The target is an EfeO-type cupredoxin-like domain from a Chloroflexota bacterium: MVVGNAPAATASPTPAPKEAVDVELNVAMGDDFFEPKDLTVPAGKKFRINLTNNGQHVHDLRITGPDLEFDTTDDLKSTPQSEKAGQTGELVGTIDKPGAYPFKCDFQPAQMTGTITVQ

The starting design is a 67-residue minibinder: KIKYIGGLRFDIAEDNNLKIFYEGEKDPFAIFVPEENFLVIIFRGHQYVFDLTPEELEILKEFKKSI

Modelled complex:
């Protein structure tokens, strides 16, 4: 029997053009780690962290804001809010004040951490 | 916002996600992500992801509001 209603062949949607940034970084997420976990960006320049979840766990990436405390309104957080196995995400931001800013995964916040140095 | 109930710590961050910890633990054992309609249970190094029905989602949203 021939099925006459094959789905219309459509190309996958073309990804939207990325917002322009000054610096691009690539971070892989595994269970439960960031690779690399030590990043450097120039102060005052817009950066993008491209995230790929190569693990099986759900992950994200959250950077503290200038108060160096997590879970406050000045934190920078990846979008979408979570990356399931095989999904990609991004974090676009700017940090003006030089310093070392911790980042973490919200799902394993004690174990899955890193540092972004702003200089 | 942090609240302690019955040996558990409930933490609601600015992203409206609810993280639940056993008291004294630094990693959550449950995370509710209402905007993406799922709950994760973390047990013995494994994550168990539950996509929520509309009814389950509303129950958890109401619970979160009660905290």

The site on the target has a charged region, where Arg62, Lys77 and Lys104 mix with Asp71, Asp75 and Asp106. It also takes in His57 and Val58, a mostly polar loop from Pro80 to Lys84, and a loop from Phe107 to Gln111. All structures and outcomes here come from computer prediction, with nothing measured in the lab.

## Mutant 1: position 31

With lysine in place of Ile31, the starting design is predicted to be a weaker binder. The binder's isoleucine rests against the target's Phe107, while the mutant cannot be placed reliably. A charged side chain is probably a poor partner for that greasy ring.

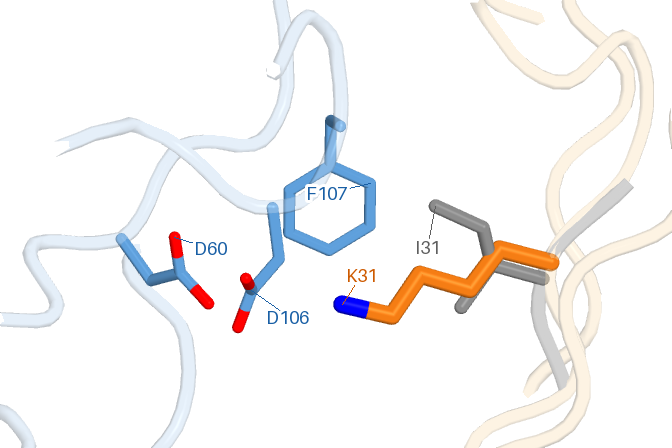
Lysine replaces Ile31 near the target's Phe107, with the old side chain gray, the new one orange and target residues blue. Dashes in these pictures mark polar contacts in a single prediction; only those that persist from model to model count as bonds in the text.

## Mutant 2: position 47

With arginine in place of Gln47, predicted binding is much worse. The binder's glutamine lies against the target's His57 and Val58 and hydrogen bonds to the Val58 backbone. Arginine yields no trustworthy complex, perhaps because it is too long or its charge is unwelcome.

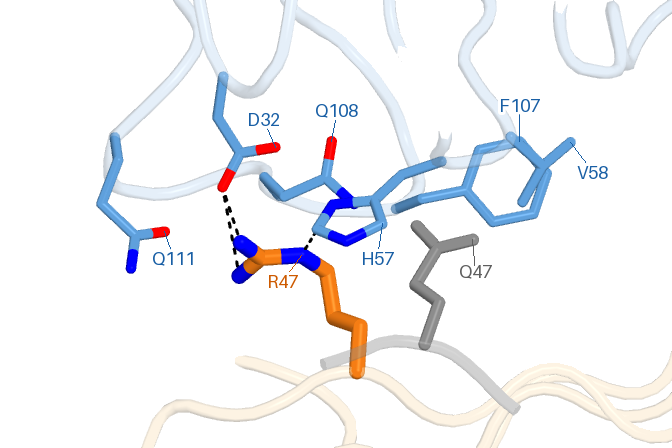
Arginine replaces Gln47 near the target's His57 and Val58.

## Mutant 3: position 14

Swapping in asparagine in place of Glu14 is expected to make a stronger binder. The glutamate forms a salt bridge with the target's Arg62, but also sits near its Asp71 and Asp75. Asparagine gives up the bridge and keeps contact with Thr73, so relief from repulsion seems to outweigh the lost attraction. This becomes the best design so far.

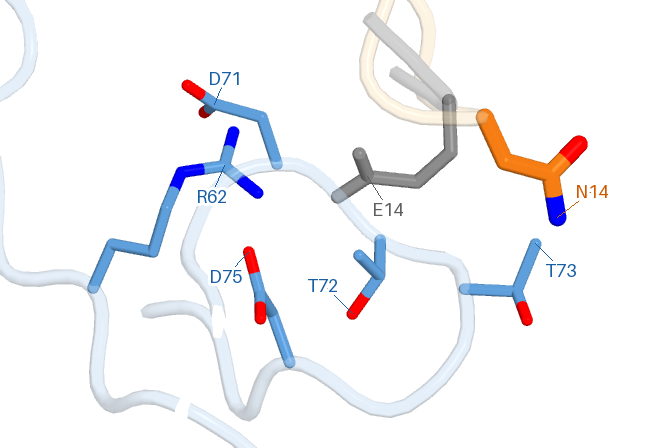
Asparagine replaces Glu14 among the target's Arg62, Asp71, Thr73 and Asp75.

## Mutant 4: positions 14, 15 and 40

Next come leucine in place of Asn14, serine in place of Asp15 and lysine in place of Val40. The predicted call is sharply reduced binding, with no dependable binding geometry. Serine cannot reproduce Asp15's salt bridge to the target's Arg62, leucine brings grease to a polar region, and lysine puts charge near the target's Val58 and Phe107. Any of these could be responsible.

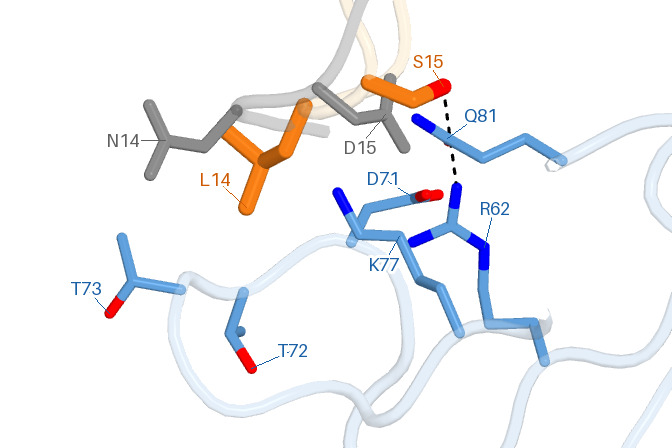
Leucine replaces Asn14 and serine replaces Asp15 near the target's Arg62, Thr73 and Gln81.

## Mutant 5: positions 11, 27 and 36

A mutant with glutamate in place of both Asp11 and Asp27, and tyrosine in place of Glu36, engages the target far less strongly in the model. Glu11 still faces the like charge of the target's Asp71, Glu27 adds a hydrogen bond to the backbone of its Gln111, and Tyr36 meets its Pro80. These contacts do not explain so large a drop.

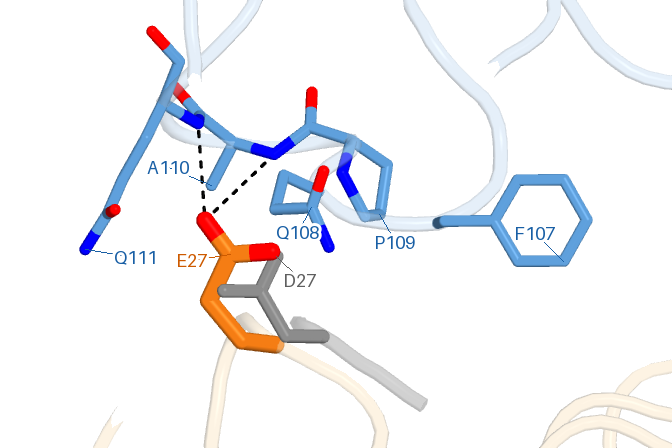
Glutamate replaces Asp27 beside the target's loop from Phe107 to Gln111.

## Mutant 6: position 15

Swapped into the best design so far, glutamate in place of Asp15 leaves predicted binding about the same. Both acids pair with the target's Arg62 and hydrogen bond to its Gln81, so the extra length appears tolerable. The design keeps Asp15.

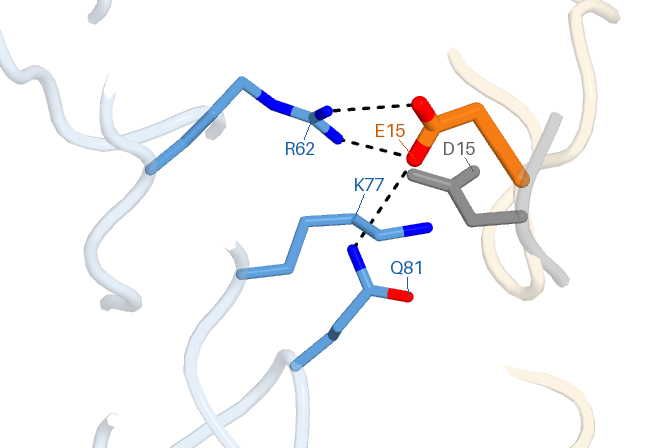
Glutamate replaces Asp15 near the target's Arg62, Lys77 and Gln81.

## Mutant 7: position 47

With aspartate in place of Gln47, the design is predicted to be a far weaker binder. The hydrogen bond to the target's Val58 backbone survives, as does contact with His57, but the packing against Val58 goes. Since arginine also fares badly, this spot seems to prefer a neutral side chain of glutamine's length.

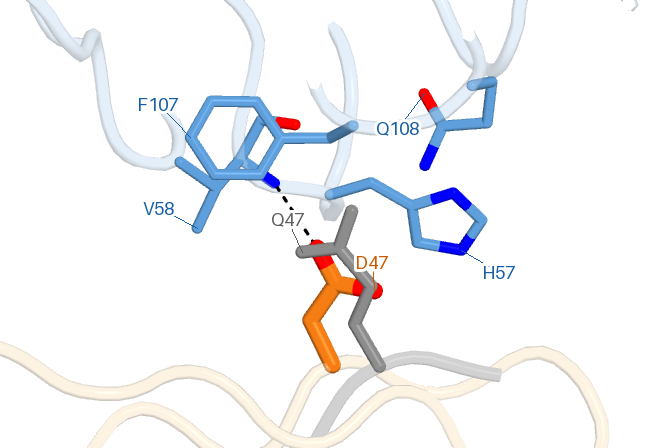
Aspartate replaces Gln47 beside the target's His57 and Val58.

## Mutant 8: positions 27, 31 and 36

With asparagine in place of Asp27, valine in place of Ile31 and aspartate in place of Glu36, computed binding is better. Asn27 keeps the hydrogen bond to the target's Ala110 backbone and adds one to Gln111. Val31 still covers the target's Phe107, and Asp36 hydrogen bonds to its Ser82, which the glutamate only grazes. The credit cannot be divided, and all three substitutions enter the best design so far.

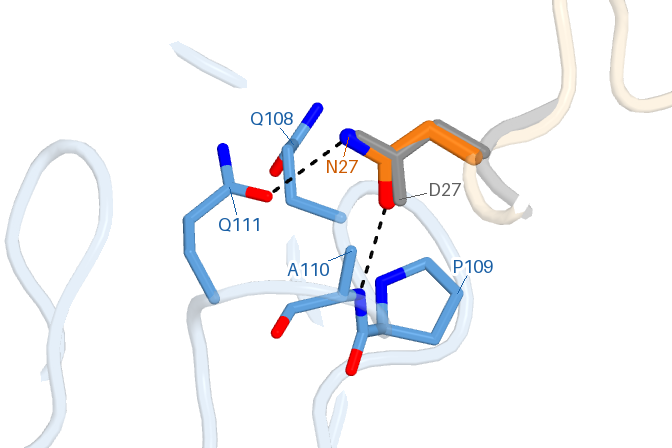
Asparagine replaces Asp27 beside the target's Gln108, Ala110 and Gln111.

## Mutant 9: positions 14, 16 and 54

Introducing aspartate in place of Asn14, glycine in place of Asn16 and aspartate in place of Pro54 is expected to leave a weaker binder. Asp14 restores a salt bridge with the target's Arg62, but returns negative charge to a region with acids of its own. Neither Gly16 nor Asp54 contacts the target steadily, though either might alter the binder's fold, so the cause stays open.

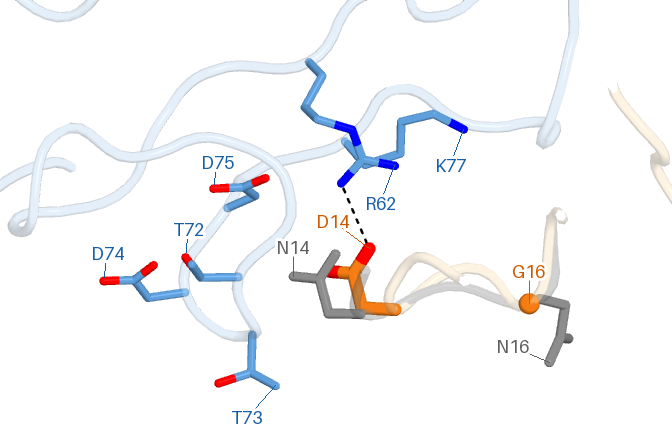
Aspartate replaces Asn14 and glycine replaces Asn16, shown with the target's Arg62, Thr73 and Asp75.

## Mutant 10: position 38

For leucine in place of Phe38, the prediction is enhanced binding. The phenylalanine presses on the target's Val58 and Lys84, which leucine only brushes. Meanwhile, the binder's Asp36 gains a hydrogen bond to the target's Ser82 backbone, and its Asn17 and Glu35 gain contacts with Gln81. The smaller side chain may let these polar neighbors settle in. This is now the best design so far.

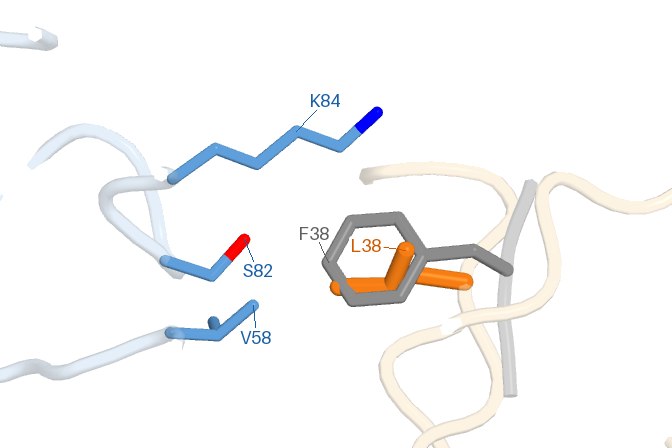
Leucine replaces Phe38 near the target's Val58, Ser82 and Lys84.

## Mutant 11: position 27

The mutant with histidine in place of Asn27 is modelled as engaging the target less strongly. The ring lies along the target's loop from Gln108 to Gln111, but asparagine's hydrogen bonds to the Ala110 backbone and to Gln111 are gone. Surface contact apparently does not make up for them.

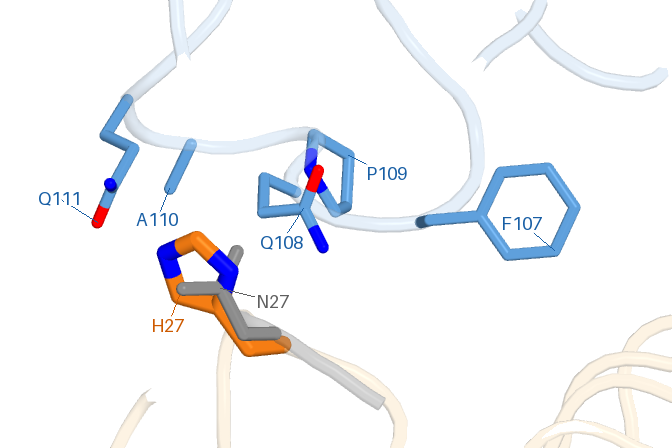
Histidine replaces Asn27 along the target's loop from Phe107 to Gln111.

## Mutant 12: position 19

Tyrosine in place of Lys19 does little to alter predicted binding. The lysine forms salt bridges with the target's Asp71 and Asp106, but is also close to its positive Arg62 and Lys104. Tyrosine sheds both attraction and repulsion and hydrogen bonds to Asp106, which plausibly makes an even trade. Lys19 stays.

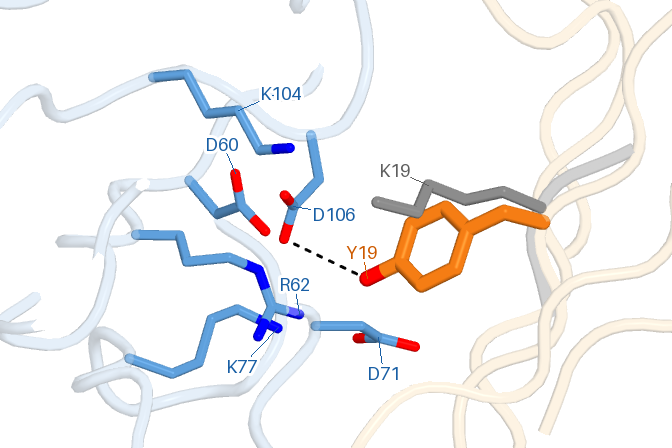
Tyrosine replaces Lys19 among the target's Arg62, Asp71, Lys104 and Asp106.

## Mutant 13: positions 36, 46 and 47

With threonine in place of Asp36, valine in place of His46 and asparagine in place of Gln47, the design is predicted to be a weaker binder. Thr36 holds the target's Ser82 side chain but loses its backbone, while position 46 only skims His57 either way. Asn47 gains a hydrogen bond to the target's Gln108 but, like aspartate, stops packing against Val58. That fits a need for glutamine's reach, although this mutant cannot isolate it.

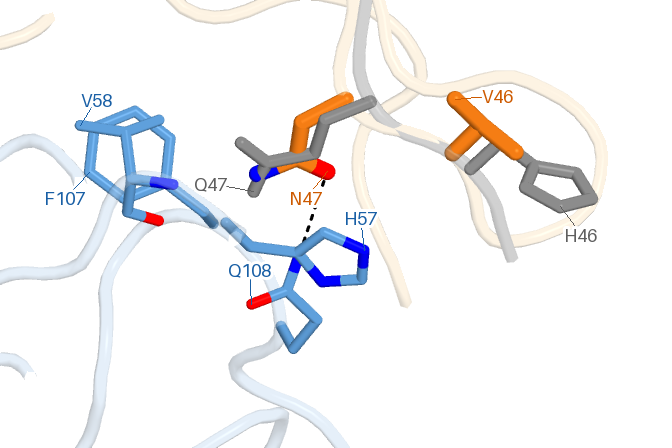
Asparagine replaces Gln47 and valine replaces His46 near the target's His57, Val58 and Gln108.

## Mutant 14: positions 13, 28 and 42

With methionine in place of Ala13 and leucine in place of both Pro28 and Ile42, computed binding is much worse. Met13 still meets the target's Asp71 and Leu28 its Phe107 and Pro109, but Leu42 slips back from Phe107. Looser packing, added bulk or the loss of proline's rigidity could each contribute.

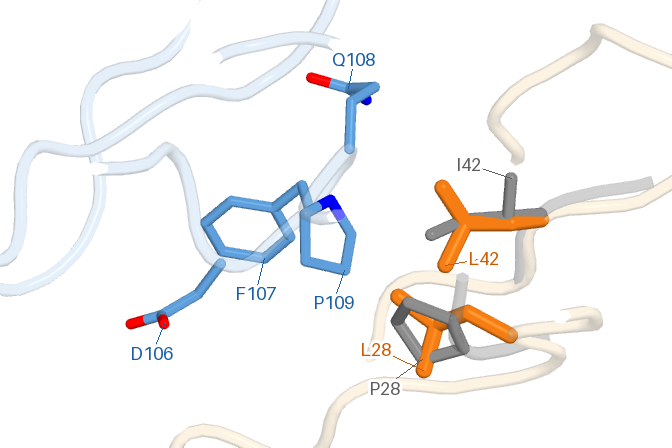
Leucines replace Pro28 and Ile42 around the target's Phe107, Gln108 and Pro109.

## Mutant 15: position 36

Putting phenylalanine in place of Asp36 is expected to weaken the binder. The ring spreads over the target's Pro80, Ser82 and Lys84, but cannot make aspartate's hydrogen bonds to the Ser82 side chain and backbone. This loop seems to reward a polar partner over a larger one.

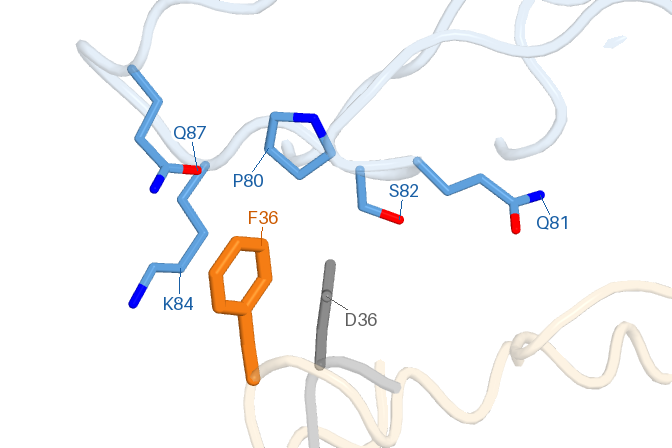
Phenylalanine replaces Asp36 near the target's Pro80, Ser82 and Lys84.

## Mutant 16: position 27

For methionine in place of Asn27, the predicted call is reduced binding. Methionine touches the target's Gln108, Pro109 and Ala110 but forms no hydrogen bonds. Histidine loses the same bonds, which strengthens the case that they matter here.

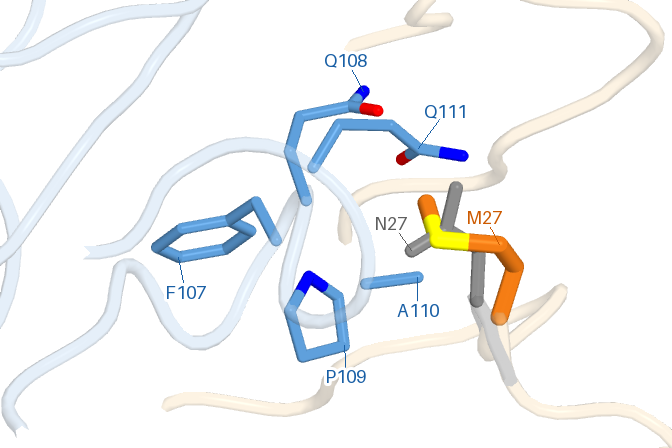
Methionine replaces Asn27 beside the target's Gln108, Pro109 and Ala110.

## Mutant 17: position 15

The mutant with alanine in place of Asp15 engages the target less strongly in the model. The aspartate now forms salt bridges with the target's Arg62 and Lys77, whereas alanine makes no lasting contact. Given that glutamate is tolerated, negative charge is probably what counts.

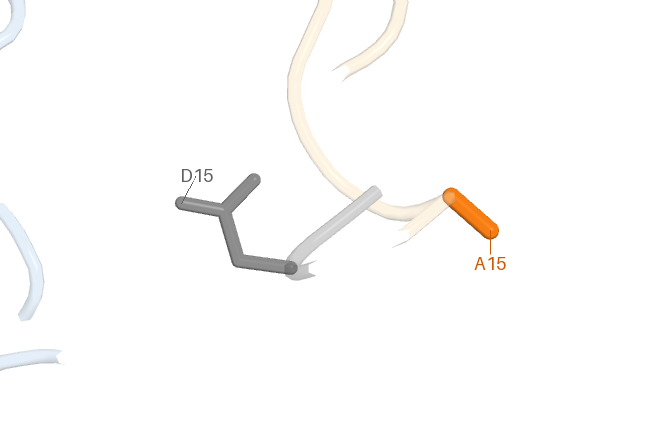
Alanine replaces Asp15, with the old binder overlaid on the new pose.

## Mutant 18: positions 11, 19 and 40

Together, glycine in place of Asp11, arginine in place of Lys19 and phenylalanine in place of Val40 severely impair predicted binding. Gly11 removes a like charge near the target's Asp71, but may loosen a binder strand. Arg19 keeps the salt bridge to the target's Asp106 and loses the one to Asp71. Phe40 still meets the target's Val58 and Phe107, yet the binder's Val49 and Ile42 lose their contacts there. Crowding is a plausible cause, though not a proven one.

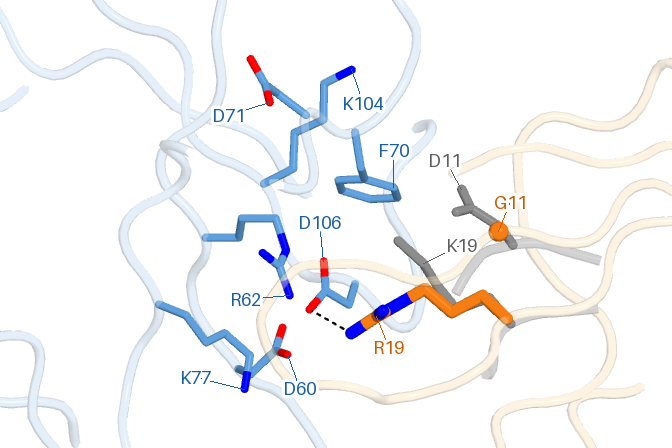
Arginine replaces Lys19 and glycine replaces Asp11 near the target's Arg62, Asp71 and Asp106.

## Mutant 19: position 28

With lysine in place of Pro28, the design is predicted to be a far weaker binder. Proline nestles against the target's Phe107 and Pro109, while lysine finds no stable contact. The binder's neighboring Asn27 also loses its hydrogen bond to the target's Ala110 backbone, suggesting that proline both packs and holds this loop in position.

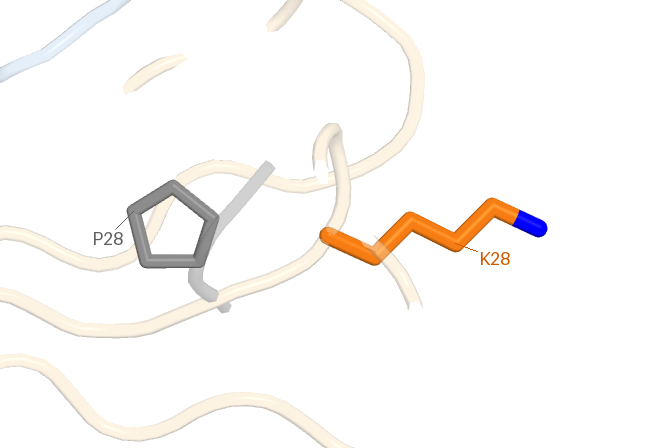
Lysine replaces Pro28, with the old binder overlaid on the new pose.

## The final design

The best design overall is mutant 10, which carries Asn14, Asn27, Val31, Asp36 and Leu38. Its interface is modelled with confidence, and it is predicted to bind far better than the starting design.

Its sequence is: KIKYIGGLRFDIANDNNLKIFYEGEKNPFAVFVPEDNLLVIIFRGHQYVFDLTPEELEILKEFKKSI

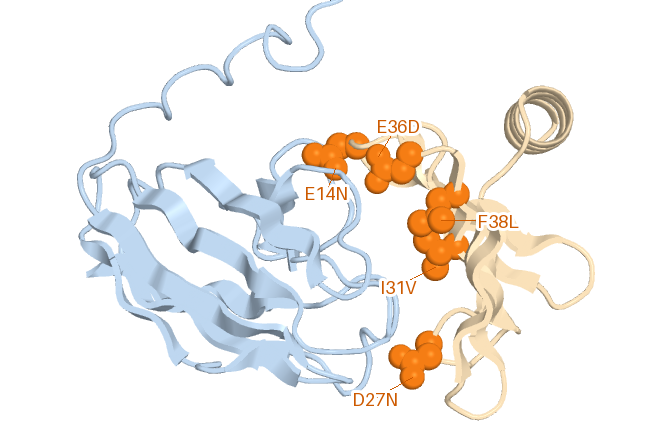
The final complex, with the target pale blue, the binder pale orange and the side chains that differ from the start as orange spheres.

## What this target wants

The predictions favor compact, nonpolar side chains over the target's Phe107 and Val58, supplied by the binder's Pro28, Val31, Val40, Ile42 and Val49. Lysine at 28 or 31 is disfavored, and at 38 leucine beats the bulkier phenylalanine.

Around that patch, they favor polar side chains that fit closely. The binder's Gln47 both packs on the target's Val58 and bonds to its backbone, and neither arginine nor aspartate can stand in. Asn27 bonds to the target's Ala110 and Gln111, and Asp36 to its Ser82. Trading those bonds for broader contact lowers predicted binding.

In the charged region, the predictions favor an acid at binder position 15, facing the target's Arg62 and Lys77, but neutral asparagine at 14, near the target's own acids. Position 19 accepts lysine or tyrosine against the target's Asp106. The things to avoid are charge on the greasy patch, bulk in place of hydrogen bonds, and salt bridges whose benefit is outweighed by like charges nearby.